# Design review: a nanobody against Heyndrickxia coagulans catalase

The target was catalase from Heyndrickxia coagulans.

Target sequence: MMLPDTRKVGVILGSQFNGPKVAAVVKGLQAAGVQPVIISDKAGDLKGTDGTVFEATETFLTSSSVLFDAIYAAGGQGSTPAFEKNAAQFIHEAFMHYKAIGATFDGVVFLEKANLLNQAGVVTGEDPRQFTEEFVKAIAADRHWDRRLI

Starting nanobody, numbered sequentially rather than by an antibody scheme: QVQLQESGGGLVQTGGSLRLSCKASGRTSSIQATAWSRQAPGKQREFVASILPGVSLRYYSGSVKGRFTVSRDNAKETVYLQMNDLKPEDSAVYYCAAAGTLPRGTDLGEYDYWGRGTQVTVSS

Structure prediction before any mutation:
Amino acid sequence: MMLPDTRKVGVILGSQFNGPKVAAVVKGLQAAGVQPVIISDKAGDLKGTDGTVFEATETFLTSSSVLFDAIYAAGGQGSTPAFEKNAAQFIHEAFMHYKAIGATFDGVVFLEKANLLNQAGVVTGEDPRQFTEEFVKAIAADRHWDRRLI
Amino acid sequence: QVQLQESGGGLVQTGGSLRLSCKASGRTSSIQATAWSRQAPGKQREFVASILPGVSLRYYSGSVKGRFTVSRDNAKETVYLQMNDLKPEDSAVYYCAAAGTLPRGTDLGEYDYWGRGTQVTVSS
């Protein structure tokens, strides 16, 4: 039986991500009862800067933002030029459906380029603990209906 | 509650490989993390590797990175440690540990359940 109130967060991640920061956020999301799912341009292992390893179990081809309650752009580098285009489209779709959007470190660039900063339910931060607390609040609010769609 | 049983230890020559297994039984659905540690005679127990499958995360100590791989077979409730390119300094009793809460890092003090250990001896 699926747990119907379990929230899922799509974590967009590339290689060479900030190992300590991303791991702290992802573990904090899980501890708050939110299920993180790692998404990249290819399935398999993504190595961070400190020997931390995440496994991407979904790709942009096998998944879409409709499957997630929120999106977290965690940073890192894609293995193909299409990574940034696909990540941007994934984030844009979540935004257009009023979902919570989070980003840290080099993942913030996607929100800057899309001019999504300062919108309701869009959370950024440099401290993993503070960011995670704010992002979980945004996820708990579900849909951010006071957002301006552009 | 949760019982852990290590296996696969033994004697191997330098440069060789071994695969350790950690089979879990009991309330295995409560396990959020599994770690491998090791202790050589006269030395402190040290972290080797861990796997946190709910967050798709693995950690490795600097001394084993690139040589060891931790993995999990969900169907068999078993966590493996594949050890390649073994060196005499890898000789130790290897322990499997499990945590019912998500550990914050590599601190073995956060692990609640421990196996009895399996001996790995690497000869020159």

All structures and binding effects described here came from computation, not from experiment.

## CDR2 along the target's helix and strand

The first trial made the replacement Y59R in the nanobody's CDR2, where the tyrosine had formed a hydrogen bond with target K27. The variant was scored, and the predicted verdict was detrimental. Its binding mode was too uncertain to show new contacts, though an arginine close to a lysine may have caused charge repulsion. The starting design remained the parent.

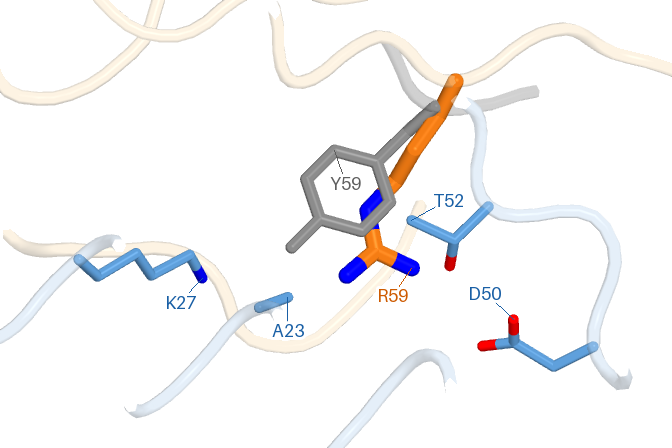
Y59R, with the old side chain in gray, the new one in orange, and target A23, K27, D50 and T52 in blue. Here and below, any dashes link polar atoms that lie close in one sampled model; the text goes by what most predictions agree on, which may be fewer bonds.

S56Y changed a CDR2 serine whose backbone was hydrogen-bonded to the backbone of target E55. Scoring it suggested poorer binding to the target. The variant could not be placed reliably. Tyrosine offers the same backbone groups as serine, so its bulk may have made it harder for the two chains to pair.

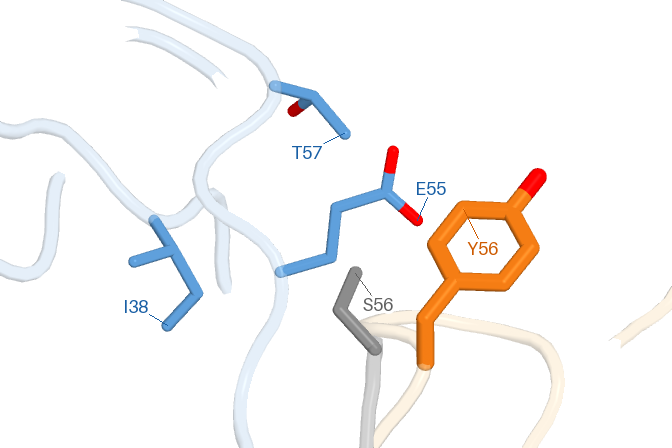
S56Y beside target I38, E55 and T57.

The next trial, S56D, put an acid at the same position, opposite the backbone of target E55. Introduced into this binder, it was a predicted setback, and no dependable complex emerged. Repulsion from the glutamate was one possible cause. Taken with the tyrosine result, this hinted that the position suited a small, neutral residue.

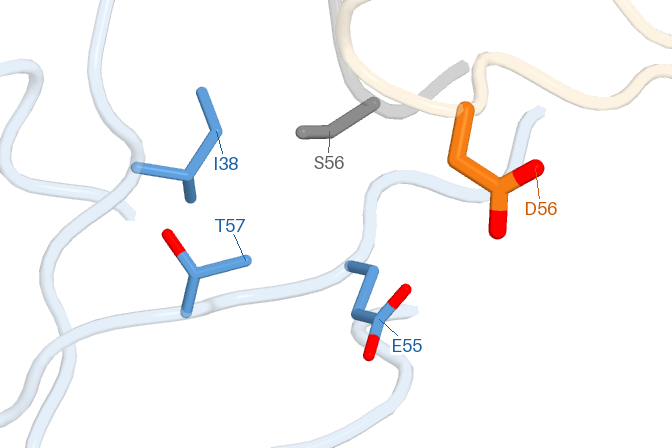
S56D beside target I38, E55 and T57.

L57Q and R58Y were tried together in CDR2. Binder L57 had rested against target K27 and F54, while binder R58 had formed a salt bridge with target D45 and met target V53 through both packing and a backbone hydrogen bond. According to the structural model, the pair decreased binding. The new contacts were uncertain, and the added polarity at position 57, the lost charge at 58 or both could have been responsible.

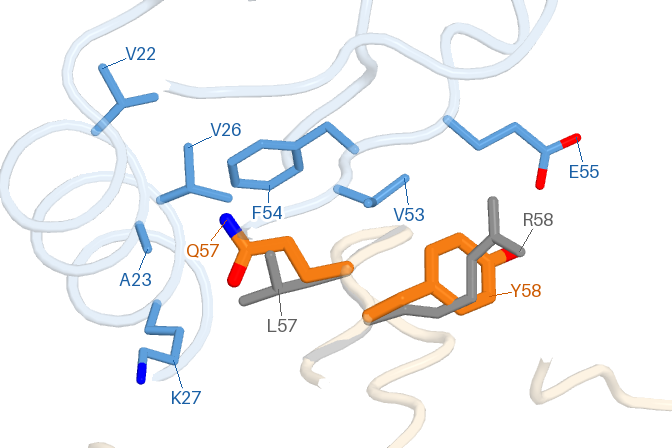
L57Q and R58Y laid onto the parent's pose, with target residues including K27, V53 and F54.

## CDR3 at the target's helix

P103L replaced a CDR3 proline that had made a hydrogen bond to target K27 through its backbone. The computed verdict was inconsequential, and the parent was kept. Leucine preserved the bond, which suggested that the main chain mattered more here than the side chain.

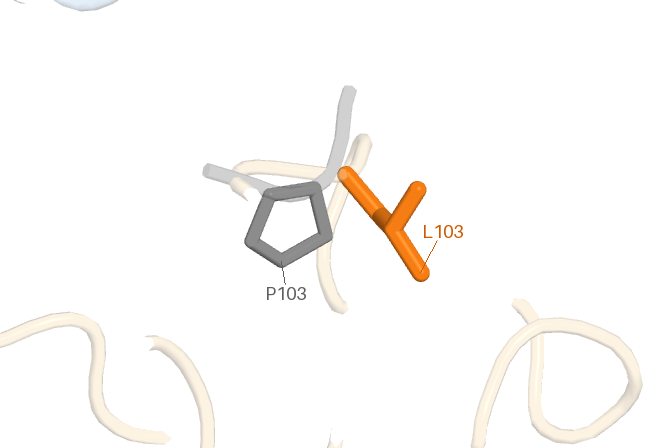
P103L, with no target residue near enough to be drawn.

One position earlier in CDR3, L102H replaced a leucine that lay against target Q30. Scoring pointed to weaker binding than the parent's. The model did not settle on an arrangement for the complex, but a polar ring may have been a poor match for this part of the helix surface.

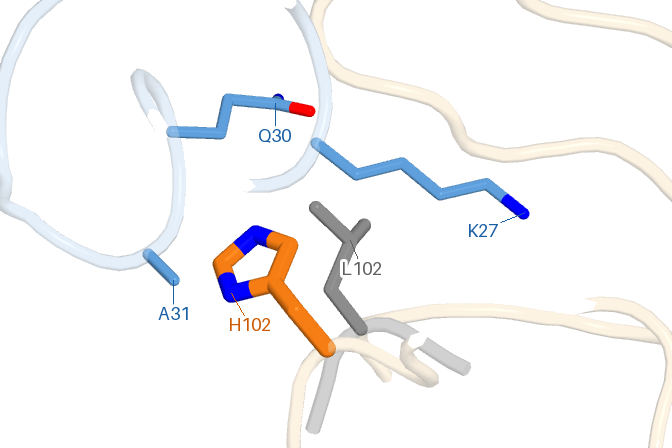
L102H near target K27, Q30 and A31.

## The CDR2 surface facing target V26, Q35 and F54

V55S and Y59S shortened two CDR2 side chains to serine. The valine had touched target V26 and Q30, and the tyrosine had hydrogen-bonded to target K27. In this binder, the combination was a modelled setback, with no trustworthy pose to inspect. Serine has neither valine's nonpolar surface nor tyrosine's reach, so either replacement could have accounted for the loss.

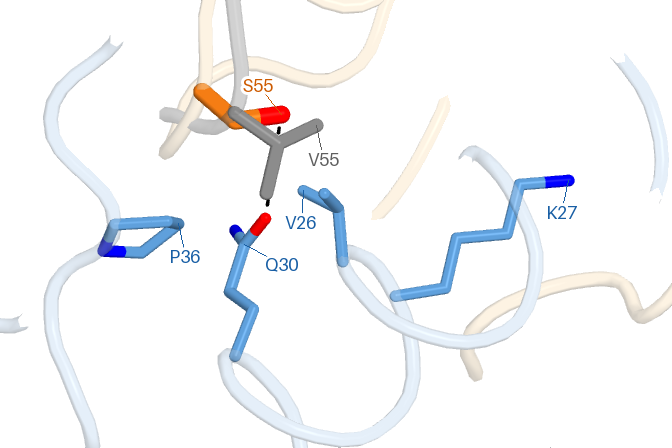
V55S among target V26, K27, Q30 and P36.

Another CDR2 trial combined G54A with R58S. The glycine's backbone had bonded to target Q35, and the arginine had engaged target D45 and V53. The model indicated decreased binding and left the variant's position unresolved. Serine cannot form the salt bridge, and alanine disfavors some backbone angles open to glycine, but the trial did not separate these possible costs.

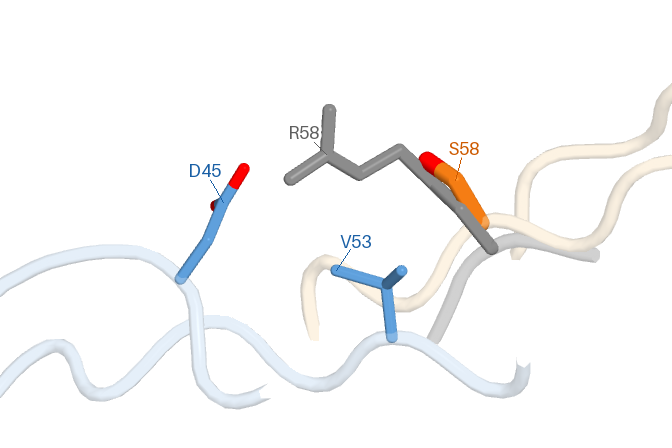
R58S laid onto the parent's pose, with target D45 and V53.

L57Q was then tried alone, replacing the leucine that contacted target K27 and F54. Once scored, it was predicted to be detrimental, so this replacement did not need R58Y to do harm. No reliable contacts could be read. A likely reason was that a polar amide is costly to bury against a phenyl ring and the hydrocarbon stem of a lysine.

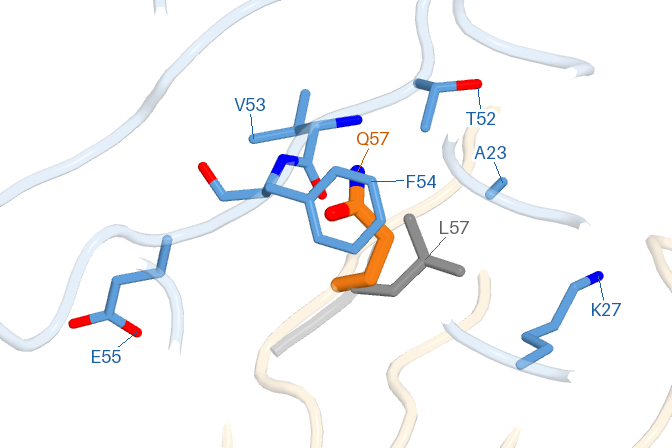
L57Q laid onto the parent's pose, with target residues including A23, K27, T52 and F54.

L57W exchanged the same leucine, next to target K27 and F54, for a large aromatic residue. Scoring suggested poorer binding, again without a well-defined complex. Hydrophobicity alone was apparently not enough, and the broad, rigid indole may not have fitted between the target's helix and strand.

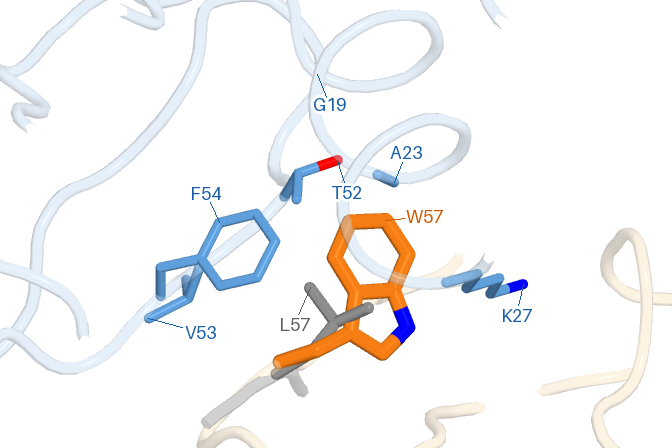
L57W with target residues including A23, K27, T52 and F54.

V55I added one carbon to the CDR2 valine that sat against target V26 and Q30. Introduced into the starting design, it was a predicted improvement, and the variant became the parent. Isoleucine kept both contacts and also reached target K27 and P36, probably filling the space more fully while staying nonpolar and branched. Nearby, binder Y59 gained packing against target K27 and binder L57 lost it.

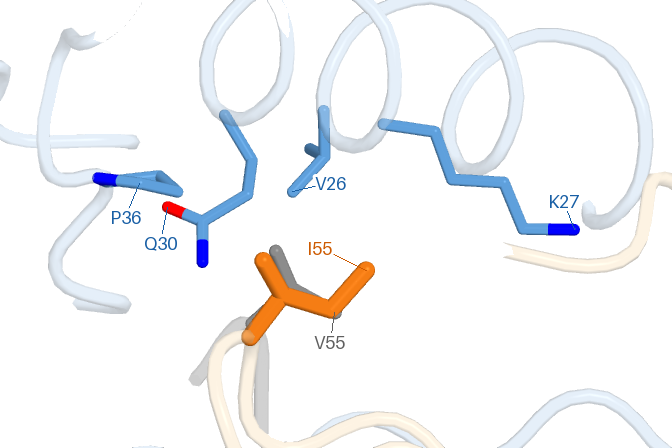
V55I among target V26, K27, Q30 and P36.

## Both loops around target K27 and the neighboring strands

On the parent carrying I55, L102P replaced the CDR3 leucine, which now lay against both target K27 and Q30. According to the structural model, binding was essentially unaffected, and the replacement was not carried forward. Proline only grazed target Q30, while binder L57 picked up contacts with target A23 and K27. Either close packing at position 102 was dispensable, or the gains in CDR2 made up for it.

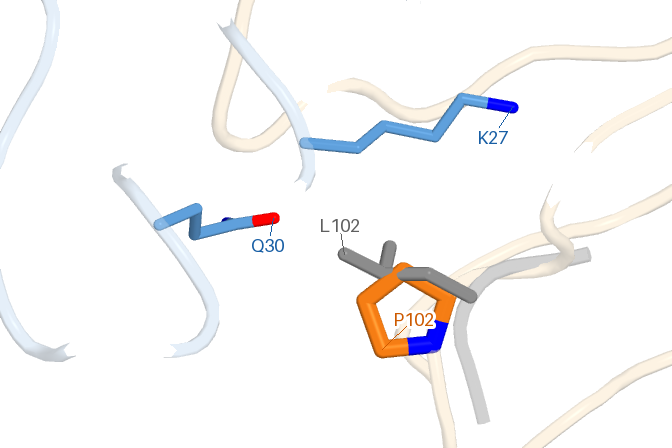
L102P beside target K27 and Q30.

R58K in CDR2 came together with R104E in CDR3. Binder R58 had held the salt bridge to target D45 and the contacts with target V53, and the backbone of binder R104 had bonded to target K27. The predicted verdict on the pair was beneficial, and both passed into the parent.

The new residues kept the same contacts, and a backbone hydrogen bond between binder Y60 and target G51 was lost, so the contacts did not explain the gain. Turning a positive charge negative near target K27 may have helped, but neither replacement could be credited alone.

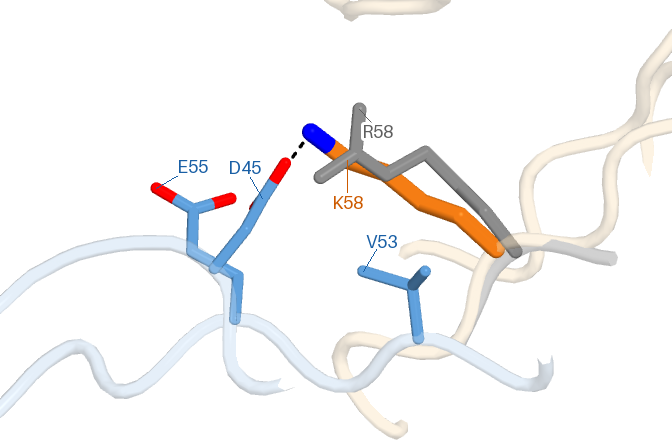
R58K with target D45, V53 and E55.

L57M replaced the CDR2 leucine, which in this parent touched only target F54. Scoring suggested much better binding, and the variant became the parent. Methionine contacted target A23, K27, T52 and F54, spanning helix and strand. Binder Y59 gained packing against target G51, and binder Y60 regained its backbone bond to that glycine. In exchange, binder Y59 lost its hydrogen bond to target K27, and binder K58 its packing against target V53.

A flexible, unbranched, nonpolar chain probably reached surfaces that leucine could not, without glutamine's polarity or tryptophan's bulk, although those two were tried on an earlier parent.

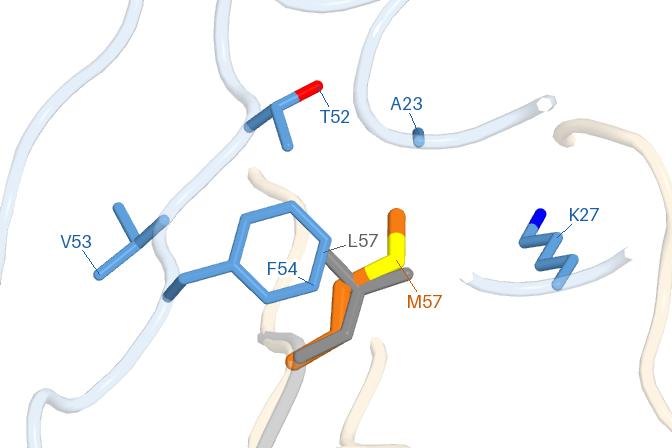
L57M among target A23, K27, T52, V53 and F54.

E104V replaced the CDR3 glutamate whose backbone bonded to target K27. In this binder it was a computed setback, so glutamate stayed. Valine made the same bond, leaving no lost contact to blame. The result was consistent with a longer-range attraction between the glutamate and the target's lysine, or with valine suiting the loop's shape less well.

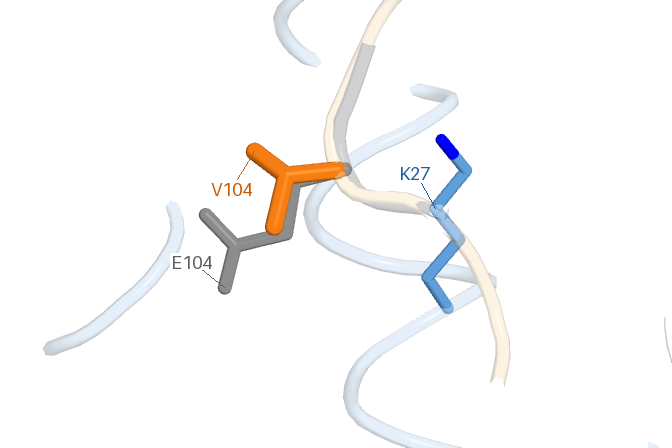
E104V beside target K27.

L102D put an acid in place of the CDR3 leucine resting on target K27 and Q30. The structural model predicted a large decrease in binding, and the parent was kept. Aspartate made only glancing contact with those residues, and binder E104 lost its backbone bond to target K27. Binder K58 regained packing against target V53 and binder Y59 bonded to the backbone of target D50, but these did not compensate.

Because proline had given up packing here at no evident cost, reduced contact was unlikely to be the whole reason. Partly shielding a charge from water, or disturbing the CDR3 loop, seemed more plausible.

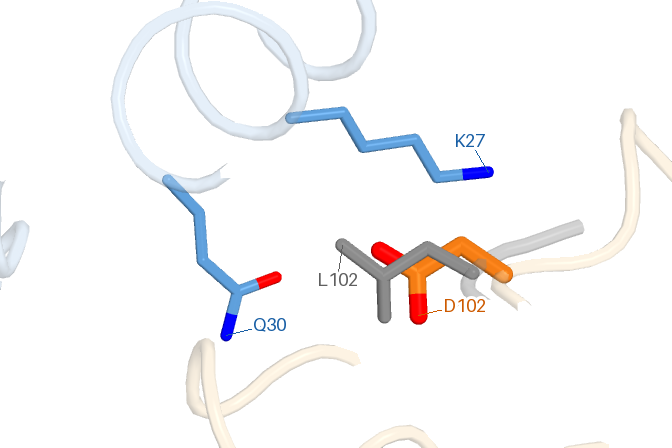
L102D beside target K27 and Q30.

## The interface as a whole

The best design carried V55I, L57M, R58K and R104E. It was predicted to bind far better than the starting nanobody, and its interface was modelled with confidence.

Final sequence: QVQLQESGGGLVQTGGSLRLSCKASGRTSSIQATAWSRQAPGKQREFVASILPGISMKYYSGSVKGRFTVSRDNAKETVYLQMNDLKPEDSAVYYCAAAGTLPEGTDLGEYDYWGRGTQVTVSS

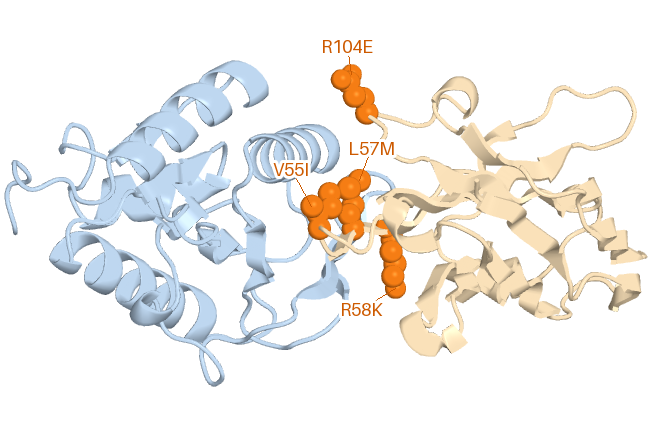
The final complex, with the target in pale blue, the binder in pale orange, and the side chains changed by V55I, L57M, R58K and R104E as orange spheres.

The predictions favored an interface carried mainly by CDR2, with well-fitted nonpolar side chains at two binder positions. Isoleucine suited position 55, against target V26, K27, Q30 and P36. Methionine suited position 57, between target A23 and K27 on the helix and T52 and F54 on the strand, and gave the largest predicted gain.

Backbone hydrogen bonds framed this packing, joining binder G54, S56, K58 and Y60 to target Q35, E55, V53 and G51, respectively. Binder K65, in the framework, also bonded to the backbone of target D50. The favored designs kept serine at 56, a positive charge at 58 facing target D45, and tyrosine at 59. They also kept glycine at 54, although positions 54 and 58 were never changed alone.

In CDR3, the backbones of binder positions 103 and 104 held target K27. The predictions accepted proline or leucine at 102 and at 103, and preferred glutamate to valine at 104. They argued against a bulky or acidic residue at 56, a polar or oversized one at 57, arginine at 59, and histidine or especially aspartate at 102.